The target was a hemerythrin-like domain-containing protein from Burkholderiales, possibly a single domain of it.

Target sequence: MNLDKFKRQHHDILAHIAALRDLANAGVARNAEDIARRIVAMSSLIKLHLAVEDQALYPALQRGRDRRLADMGRQYQQEMASIAASYGAFAARWNTPRRLALHEEGFRRDANTVLRQVFERMRREDMTFYPRIVKALRWGE

Starting binder, an 88-residue minibinder: VNFKKFFKKIAKLIAGDENEDELEKRVEKILDRAEKAPEKTQKRIAKSLDKLVDAAEKAGDVNAEDLVDSVELLVDVIIEDDDDDDDD

Predicted structure:
């Protein structure tokens, strides 16, 4: 199994985070429409990414012979559900340009917390979890 | 397994995209590969596709290329997993 497509989805999510940070730094109220659009686009991509992981990747790990990898997969799956719920609440709160323009400091606080959680999760999967999957299941060999 | 219902649902979700025709051809190829898999694998693919498509319908405003990429990834992962789960 080639994890490059999972990593590509991570790259796209991280690119959205970088763009949101750039827009917020340039001015939340001034860029409120662009920020809201990116929040919605990122929400859809996260939901699709998690659905593939939940329906294909994690079940494959649970069916495999490596019990430690299966346990790690279950833990990652639980943690990701929490992160996805946090992003969902964030997206529902900040998907309106008017609210962004009126509550810039609240947005910056929420964004710093939630986007960091998403960023750190994607990095951990790329740097730790996926390499261990490749090694254990011989997907790279 | 009847993958035609999944094609129709995915085609409806990507309708209106700038590259709609190209994406529909990709979906056809993906589902053709799914139809060639063993029946057990086809049933796993169908169950997983049902949930992926449901998630996309509930999300509403999904990017068509992202959806087709996700469909391809899901099918590829399941086919490869069942190839490793060979005998018993």
């Amino acid at each position: 199994m080639n994890l490059d497509k999972f990593k590509r989805q991570h790259h796209d999510i991280l690119a959205h985070i970088a763009a949101l940070r750039d827009l917020a730094n340039a001015g939340v109220a001034r860029n409120a429409e662009d920020i809201a659009r990116r929040i919605v686009a990122m929400s859809s991509l996260i939901k699709l990414h998690l659905a593939v992981e939940d329906q294909a990747l994690y079940p494959a790990l649970q069916r495999g012979r490596d019990r430690r990898l299966a346990d790690m997969g279950r833990q990652y799956q639980q943690e990701m559900a929490s992160i996805a719920a946090s992003y969902g609440a964030f997206a529902a709160r900040w998907n309106t340009p008017r609210r962004l323009a009126l509550h810039e400091e609240g947005f910056r606080r929420d964004a710093n917390t939630v986007l960091r959680q998403v960023f750190e999760r994607m990095r951990r999967e790329d740097m730790t979890f996926y390499p261990r999957i490749v090694k254990a299941l011989r997907w790279g060999e | 397994v009847n993958f035609k219902k999944f094609f129709k649902k995915i085609a409806k979700l990507i309708a209106g995209d700038e590259n709609e025709d190209e994406l529909e051809k990709r979906v056809e190829k993906i589902l053709d590969r799914a139809e060639k898999a063993p029946e057990k694998t086809q049933k796993r693919i169908a169950k997983s596709l049902d949930k992926l498509v449901d998630a996309a319908e509930k999300a509403g405003d999904v990017n068509a290329e992202d959806l087709v990429d996700s469909v391809e990834l899901l099918v590829d992962v399941i086919i490869e997993d069942d190839d490793d789960d060979d005998d018993d």

The site was largely helical, comprising the target's N-terminal segment from Met1 to Gln9 and a stretch from Val40 to Arg63. All structures and binding outcomes were predictions from modelling, not measurements.

For D61N, in a binder loop, predicted affinity was essentially flat. Both Asp and Asn only grazed target Val40 and Ser44, so the charge appeared to matter little. The starting design remained the current lead.

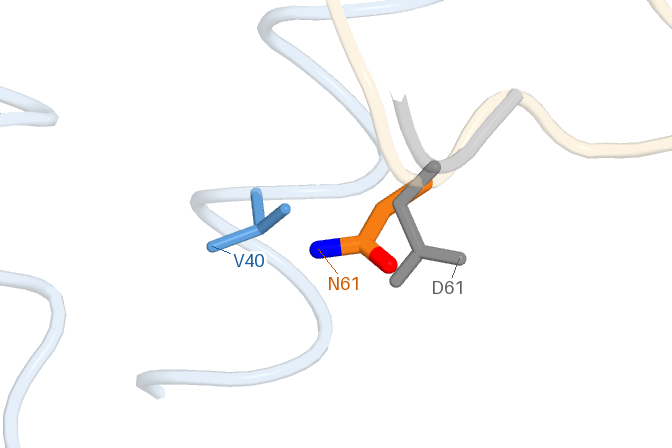
D61N beside target Val40, with the old side chain gray, the new one orange and target residues blue. The close-ups each come from a single predicted structure, whose polar contacts are dashed; a bond that most other predictions lack is treated as absent in the text.

When R44Y, L52N, A59E and D85Q were introduced, predicted affinity fell. Binder Tyr44 hydrogen-bonded to target Arg63 and the Gln55 backbone, and binder Glu59 paired with target Lys47. However, the binder lost its position 52 packing against target Val52, its position 85 salt bridge to Arg63 and its Ser48 hydrogen bond. The new polar contacts apparently did not compensate.

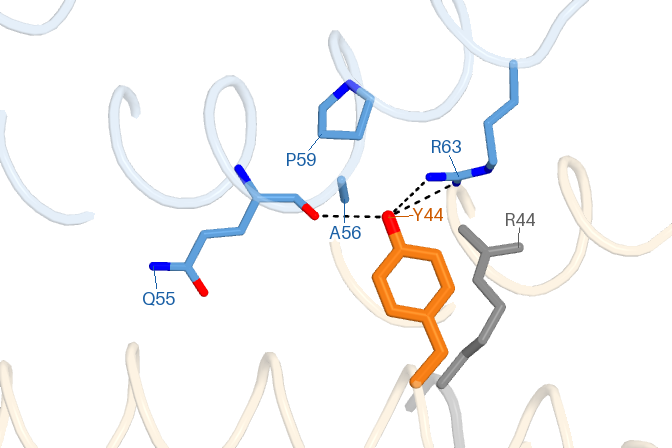
R44Y with target Gln55, Ala56, Pro59 and Arg63.

In the A55V variant, the modelled interaction was strengthened. Alanine on binder helix 3 had scarcely reached target Ala51, whereas valine packed against both Ala51 and Lys47, probably filling spare room with nonpolar surface. This variant became the current lead.

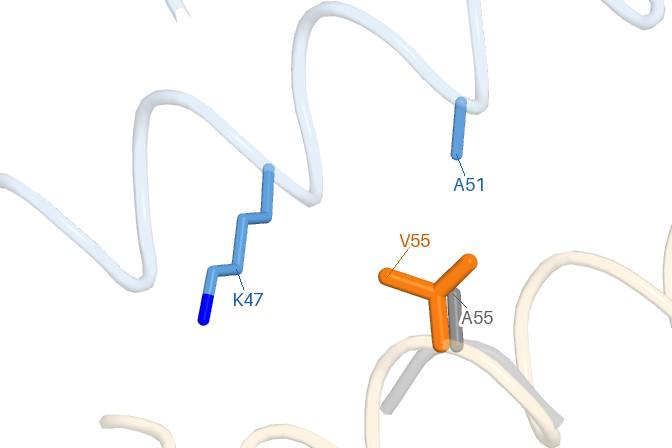
A55V with target Lys47 and Ala51.

For D76S with I78R, both on helix 4, predicted affinity was down. Position 76 made no steady contact in either form. Arginine at 78 replaced packing on target Ala56 with a hydrogen bond to the Gln55 backbone and brought positive charge near target Arg63, a plausibly poor exchange.

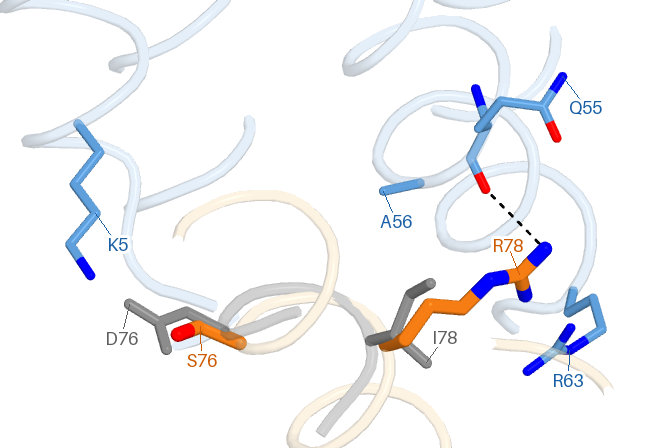
I78R and D76S with target Lys5, Gln55, Ala56 and Arg63.

Introducing L67S, E72L, I78A and D85S lowered predicted affinity sharply. Binder positions 72 and 85 gave up salt bridges to target Lys5 and Arg63, although Leu72 still lay against Lys5, and binder Ala78 no longer reached target Ala56. Binder Gly60 gained a backbone hydrogen bond to target Ser44, but the losses seemingly dominated.

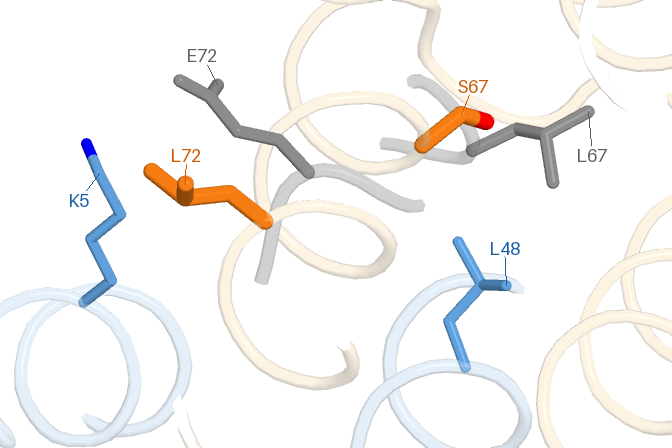
E72L and L67S with target Lys5 and Leu48.

In the K51L and D66L variant, the modelled interaction was greatly weakened. Binder Leu51 still packed on target Gln55. Binder Leu66 removed a like-charge approach to target Asp12 and packed on Leu45 and Leu48. These seemingly benign changes did not explain the decline.

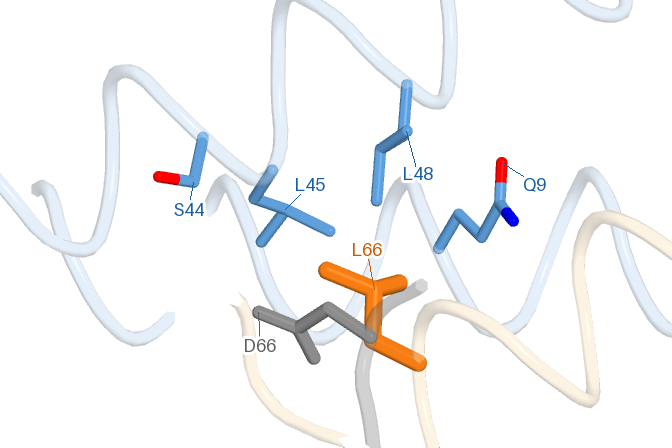
D66L with target Gln9, Ser44, Leu45 and Leu48.

For R44E, L52S, V62T and D82F, predicted affinity was far lower. Binder Glu44 removed a like charge near target Arg63 but hardly contacted it, and Thr62 changed little. Binder Ser52 lost the packing on target Val52, while Phe82 rested on Arg63 in place of a salt bridge; either could have contributed.

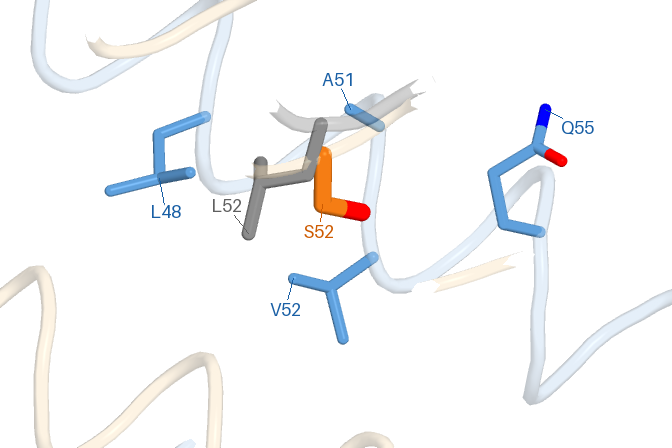
L52S with target Leu48, Ala51, Val52 and Gln55.

When A59I and D66E were put into the binder, predicted affinity rose. Isoleucine on helix 3 packed against target Ser44, Lys47 and Leu48, where alanine had made only glancing contact. The longer glutamate on helix 4 hydrogen-bonded to target Ser44 and the Leu45 backbone, without aspartate's close approach to Asp12. Binder Asn63 gained a backbone hydrogen bond to target Ser44, while binder Ser70 lost its bond to target Gln9. The edits' contributions could not be separated, and both entered the current lead.

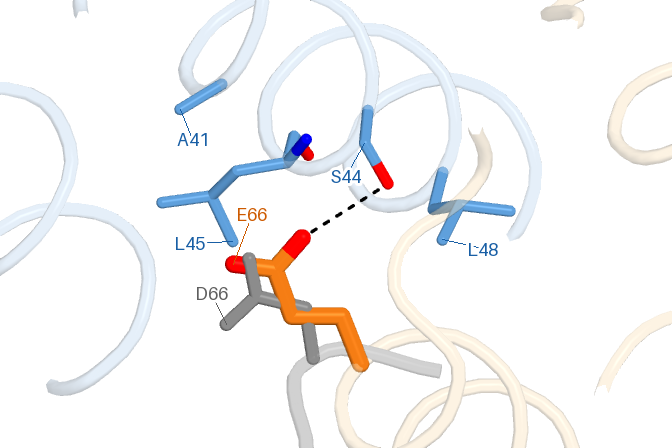
D66E with target Ala41, Ser44, Leu45 and Leu48.

In the variant carrying A56G, N63R, L73I and L74D, the modelled interaction was much weaker. Binder Ile73 retained leucine's contacts, but positions 63 and 66 both lost their hydrogen bonds to target Ser44, and binder Ser48 lost its bond to Gln55. Placing aspartate near nonpolar target Val52 and glycine within helix 3 may also have been costly.

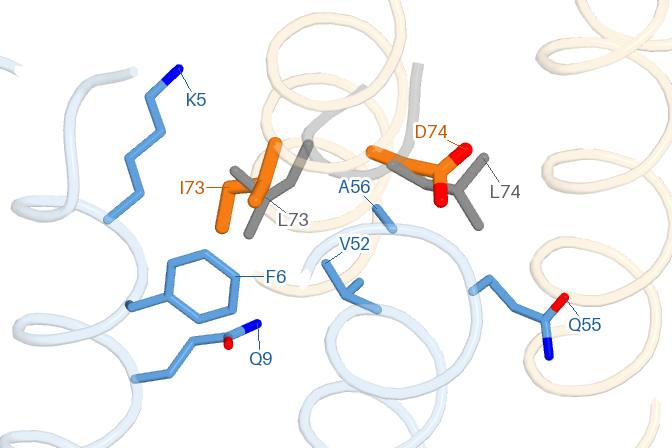
L73I and L74D with target Lys5, Phe6, Gln9, Val52, Gln55 and Ala56.

For R44K with L73K, predicted affinity was down steeply. Binder Lys44 kept the like charge near target Arg63 without the packing. Binder Lys73 hydrogen-bonded to the target Lys5 backbone but left Phe6 and Val52, suggesting that this hydrophobic patch suited a charged residue poorly. The bonds to target Ser44 also disappeared.

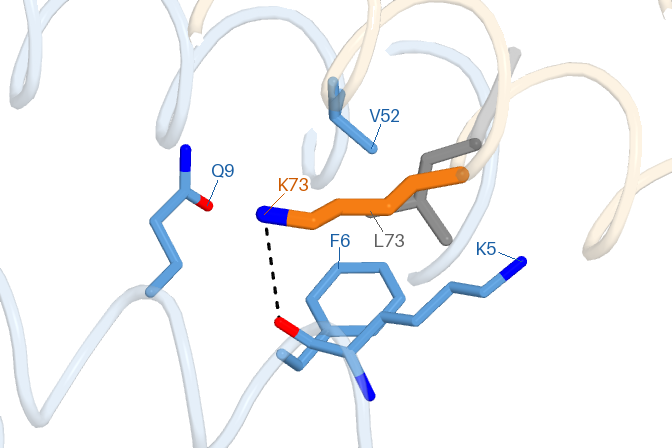
L73K with target Lys5, Phe6, Gln9 and Val52.

When S70L was introduced on helix 4, predicted affinity fell markedly. Leucine packed on target Gln9, Leu48 and Val52, which serine had only brushed. However, binder Asn63 and Glu66 lost their bonds to target Ser44, and Glu66 its packing on Leu45. The added bulk probably displaced these neighbours.

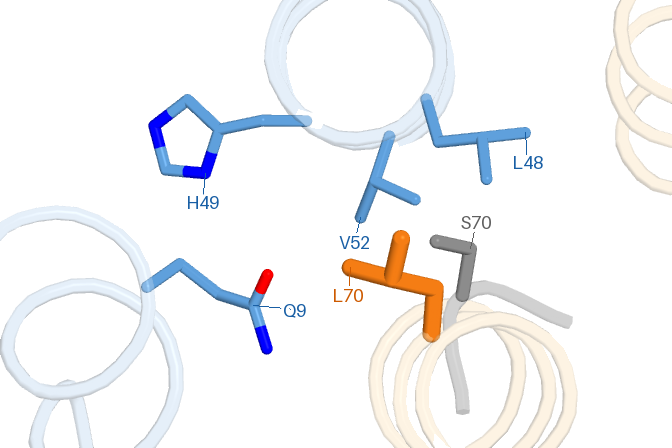
S70L with target Gln9, Leu48, His49 and Val52.

In the K51R and L74F variant, the modelled interaction was substantially weakened. Binder Arg51 added a hydrogen bond to target Gln55, and Phe74 packed on target Ala51, Val52, Gln55 and Ala56. Yet binder Leu52 and Ile78 lost their packing and Asp85 its salt bridge, consistent with the ring wedging the surfaces apart.

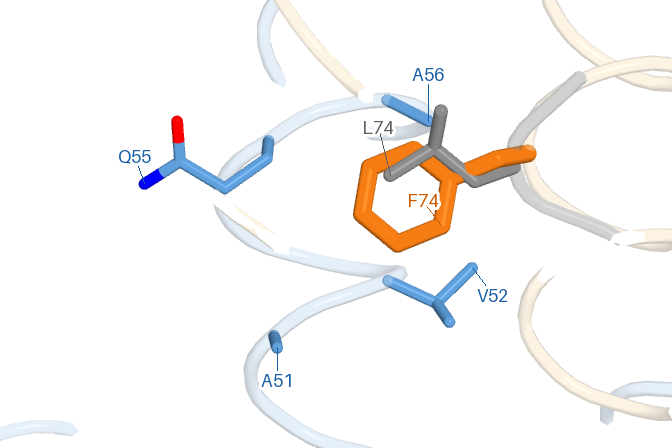
L74F with target Ala51, Val52, Gln55 and Ala56.

For R44H, L52D, E72R and V77I, predicted affinity was far lower, and the complex could not be modelled reliably. No new contacts could be assigned. Aspartate facing target Val52 and arginine near target Lys5 were plausible liabilities on chemical grounds alone.

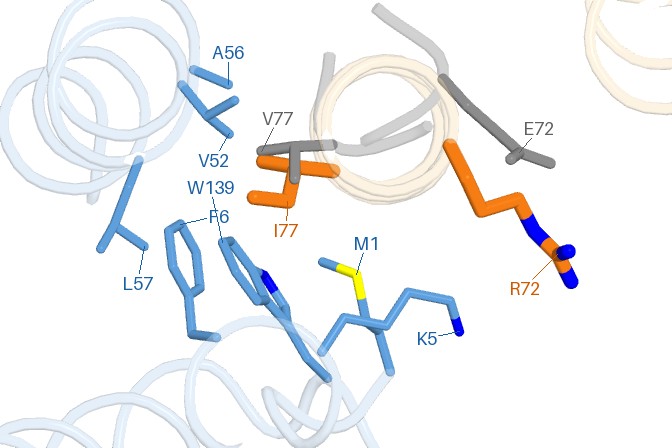
V77I and E72R with target Met1, Lys5, Phe6, Val52, Ala56, Leu57 and Trp139.

Putting S48L into helix 3 reduced predicted affinity. Leucine still packed on target Gln55 but could not hydrogen-bond to its backbone. The bonds to target Ser44 and binder Leu73's packing on Val52 were also lost, suggesting that the larger side chain shifted the binder.

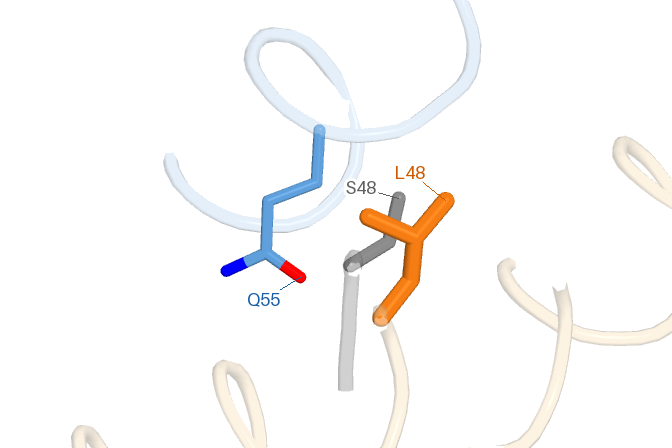
S48L with target Gln55.

In the variant with E18K, S48A, D81A and D85E, the modelled interaction was strengthened. Binder Lys18 made no steady target contact. Ala48 and Ala81 kept the binder's packing on target Gln55 and Ala60, while the hydrogen bond from position 48 and the salt bridges from 81 and 85 to target Arg63 were lost. Binder Leu74 now packed on target Val52, hinting at a closer fit, though no single edit could be credited. All four entered the current lead.

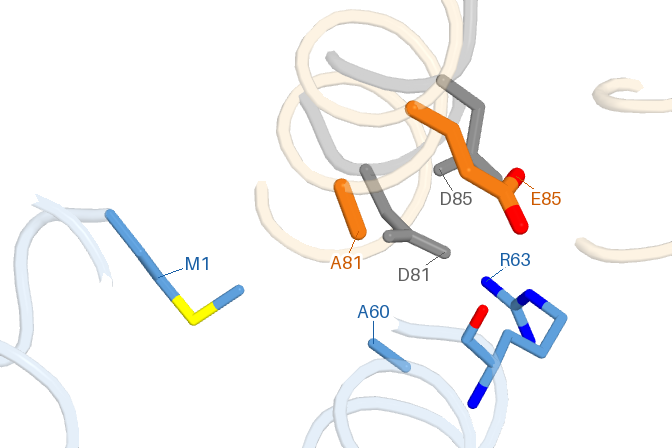
D81A and D85E with target Met1, Ala60 and Arg63.

For I78S, predicted affinity was down. Serine barely reached target Ala56, and both the Ser44 hydrogen bonds and binder Leu74's packing were lost, despite new contacts with target Met1, Gln9 and Leu57. As with the earlier arginine and alanine, removing isoleucine probably cost useful nonpolar packing.

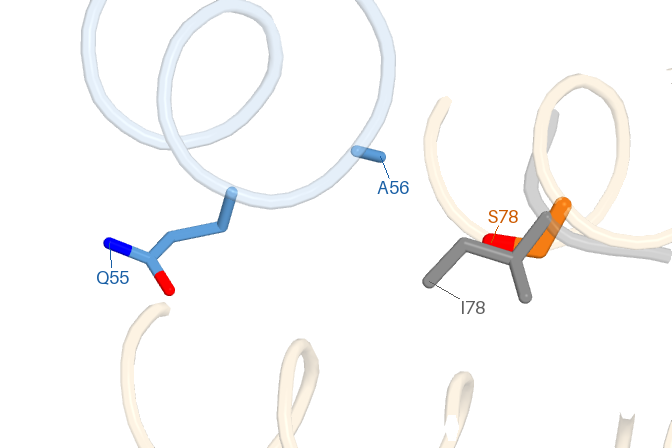
I78S with target Gln55 and Ala56.

The best design carried E18K, S48A, A55V, A59I, D66E, D81A and D85E. It was predicted to bind far better than the start, with a confidently modelled interface.

Final sequence: VNFKKFFKKIAKLIAGDKNEDELEKRVEKILDRAEKAPEKTQKRIAKALDKLVDVAEKIGDVNAEELVDSVELLVDVIIEADDDEDDD

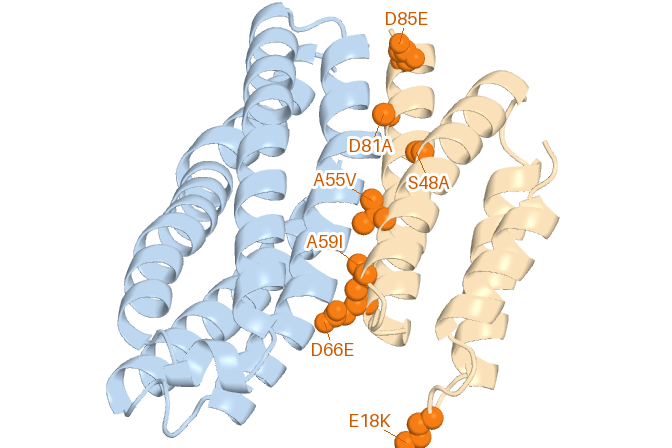
The final complex, with the target pale blue, the binder pale orange and side chains differing from the start as orange spheres.

Overall, the predictions favored medium-sized aliphatic side chains on binder helices 3 and 4. Binder Val55 and Ile59 covered the target surface from Ser44 to Ala51, while Leu52, Leu73, Leu74, Val77 and Ile78 covered the patch around target Phe6, Leu48, Val52 and Ala56. Polar support came from binder Glu66 and the Asn63 backbone at target Ser44, and from binder Asp76 and Asp82 at target Lys5 and Arg63, respectively. Small residues suited binder positions 48 and 70, and alanine was accommodated at 81.

The predictions disfavored leucine at binder 48 or 70 and serine at 78. They also disfavored variants with polar or charged residues at 52, 73 or 74, phenylalanine at 74 or leucine at 66, although these were tested only alongside other edits. Added bulk appeared useful only where it left the neighbouring contacts largely intact.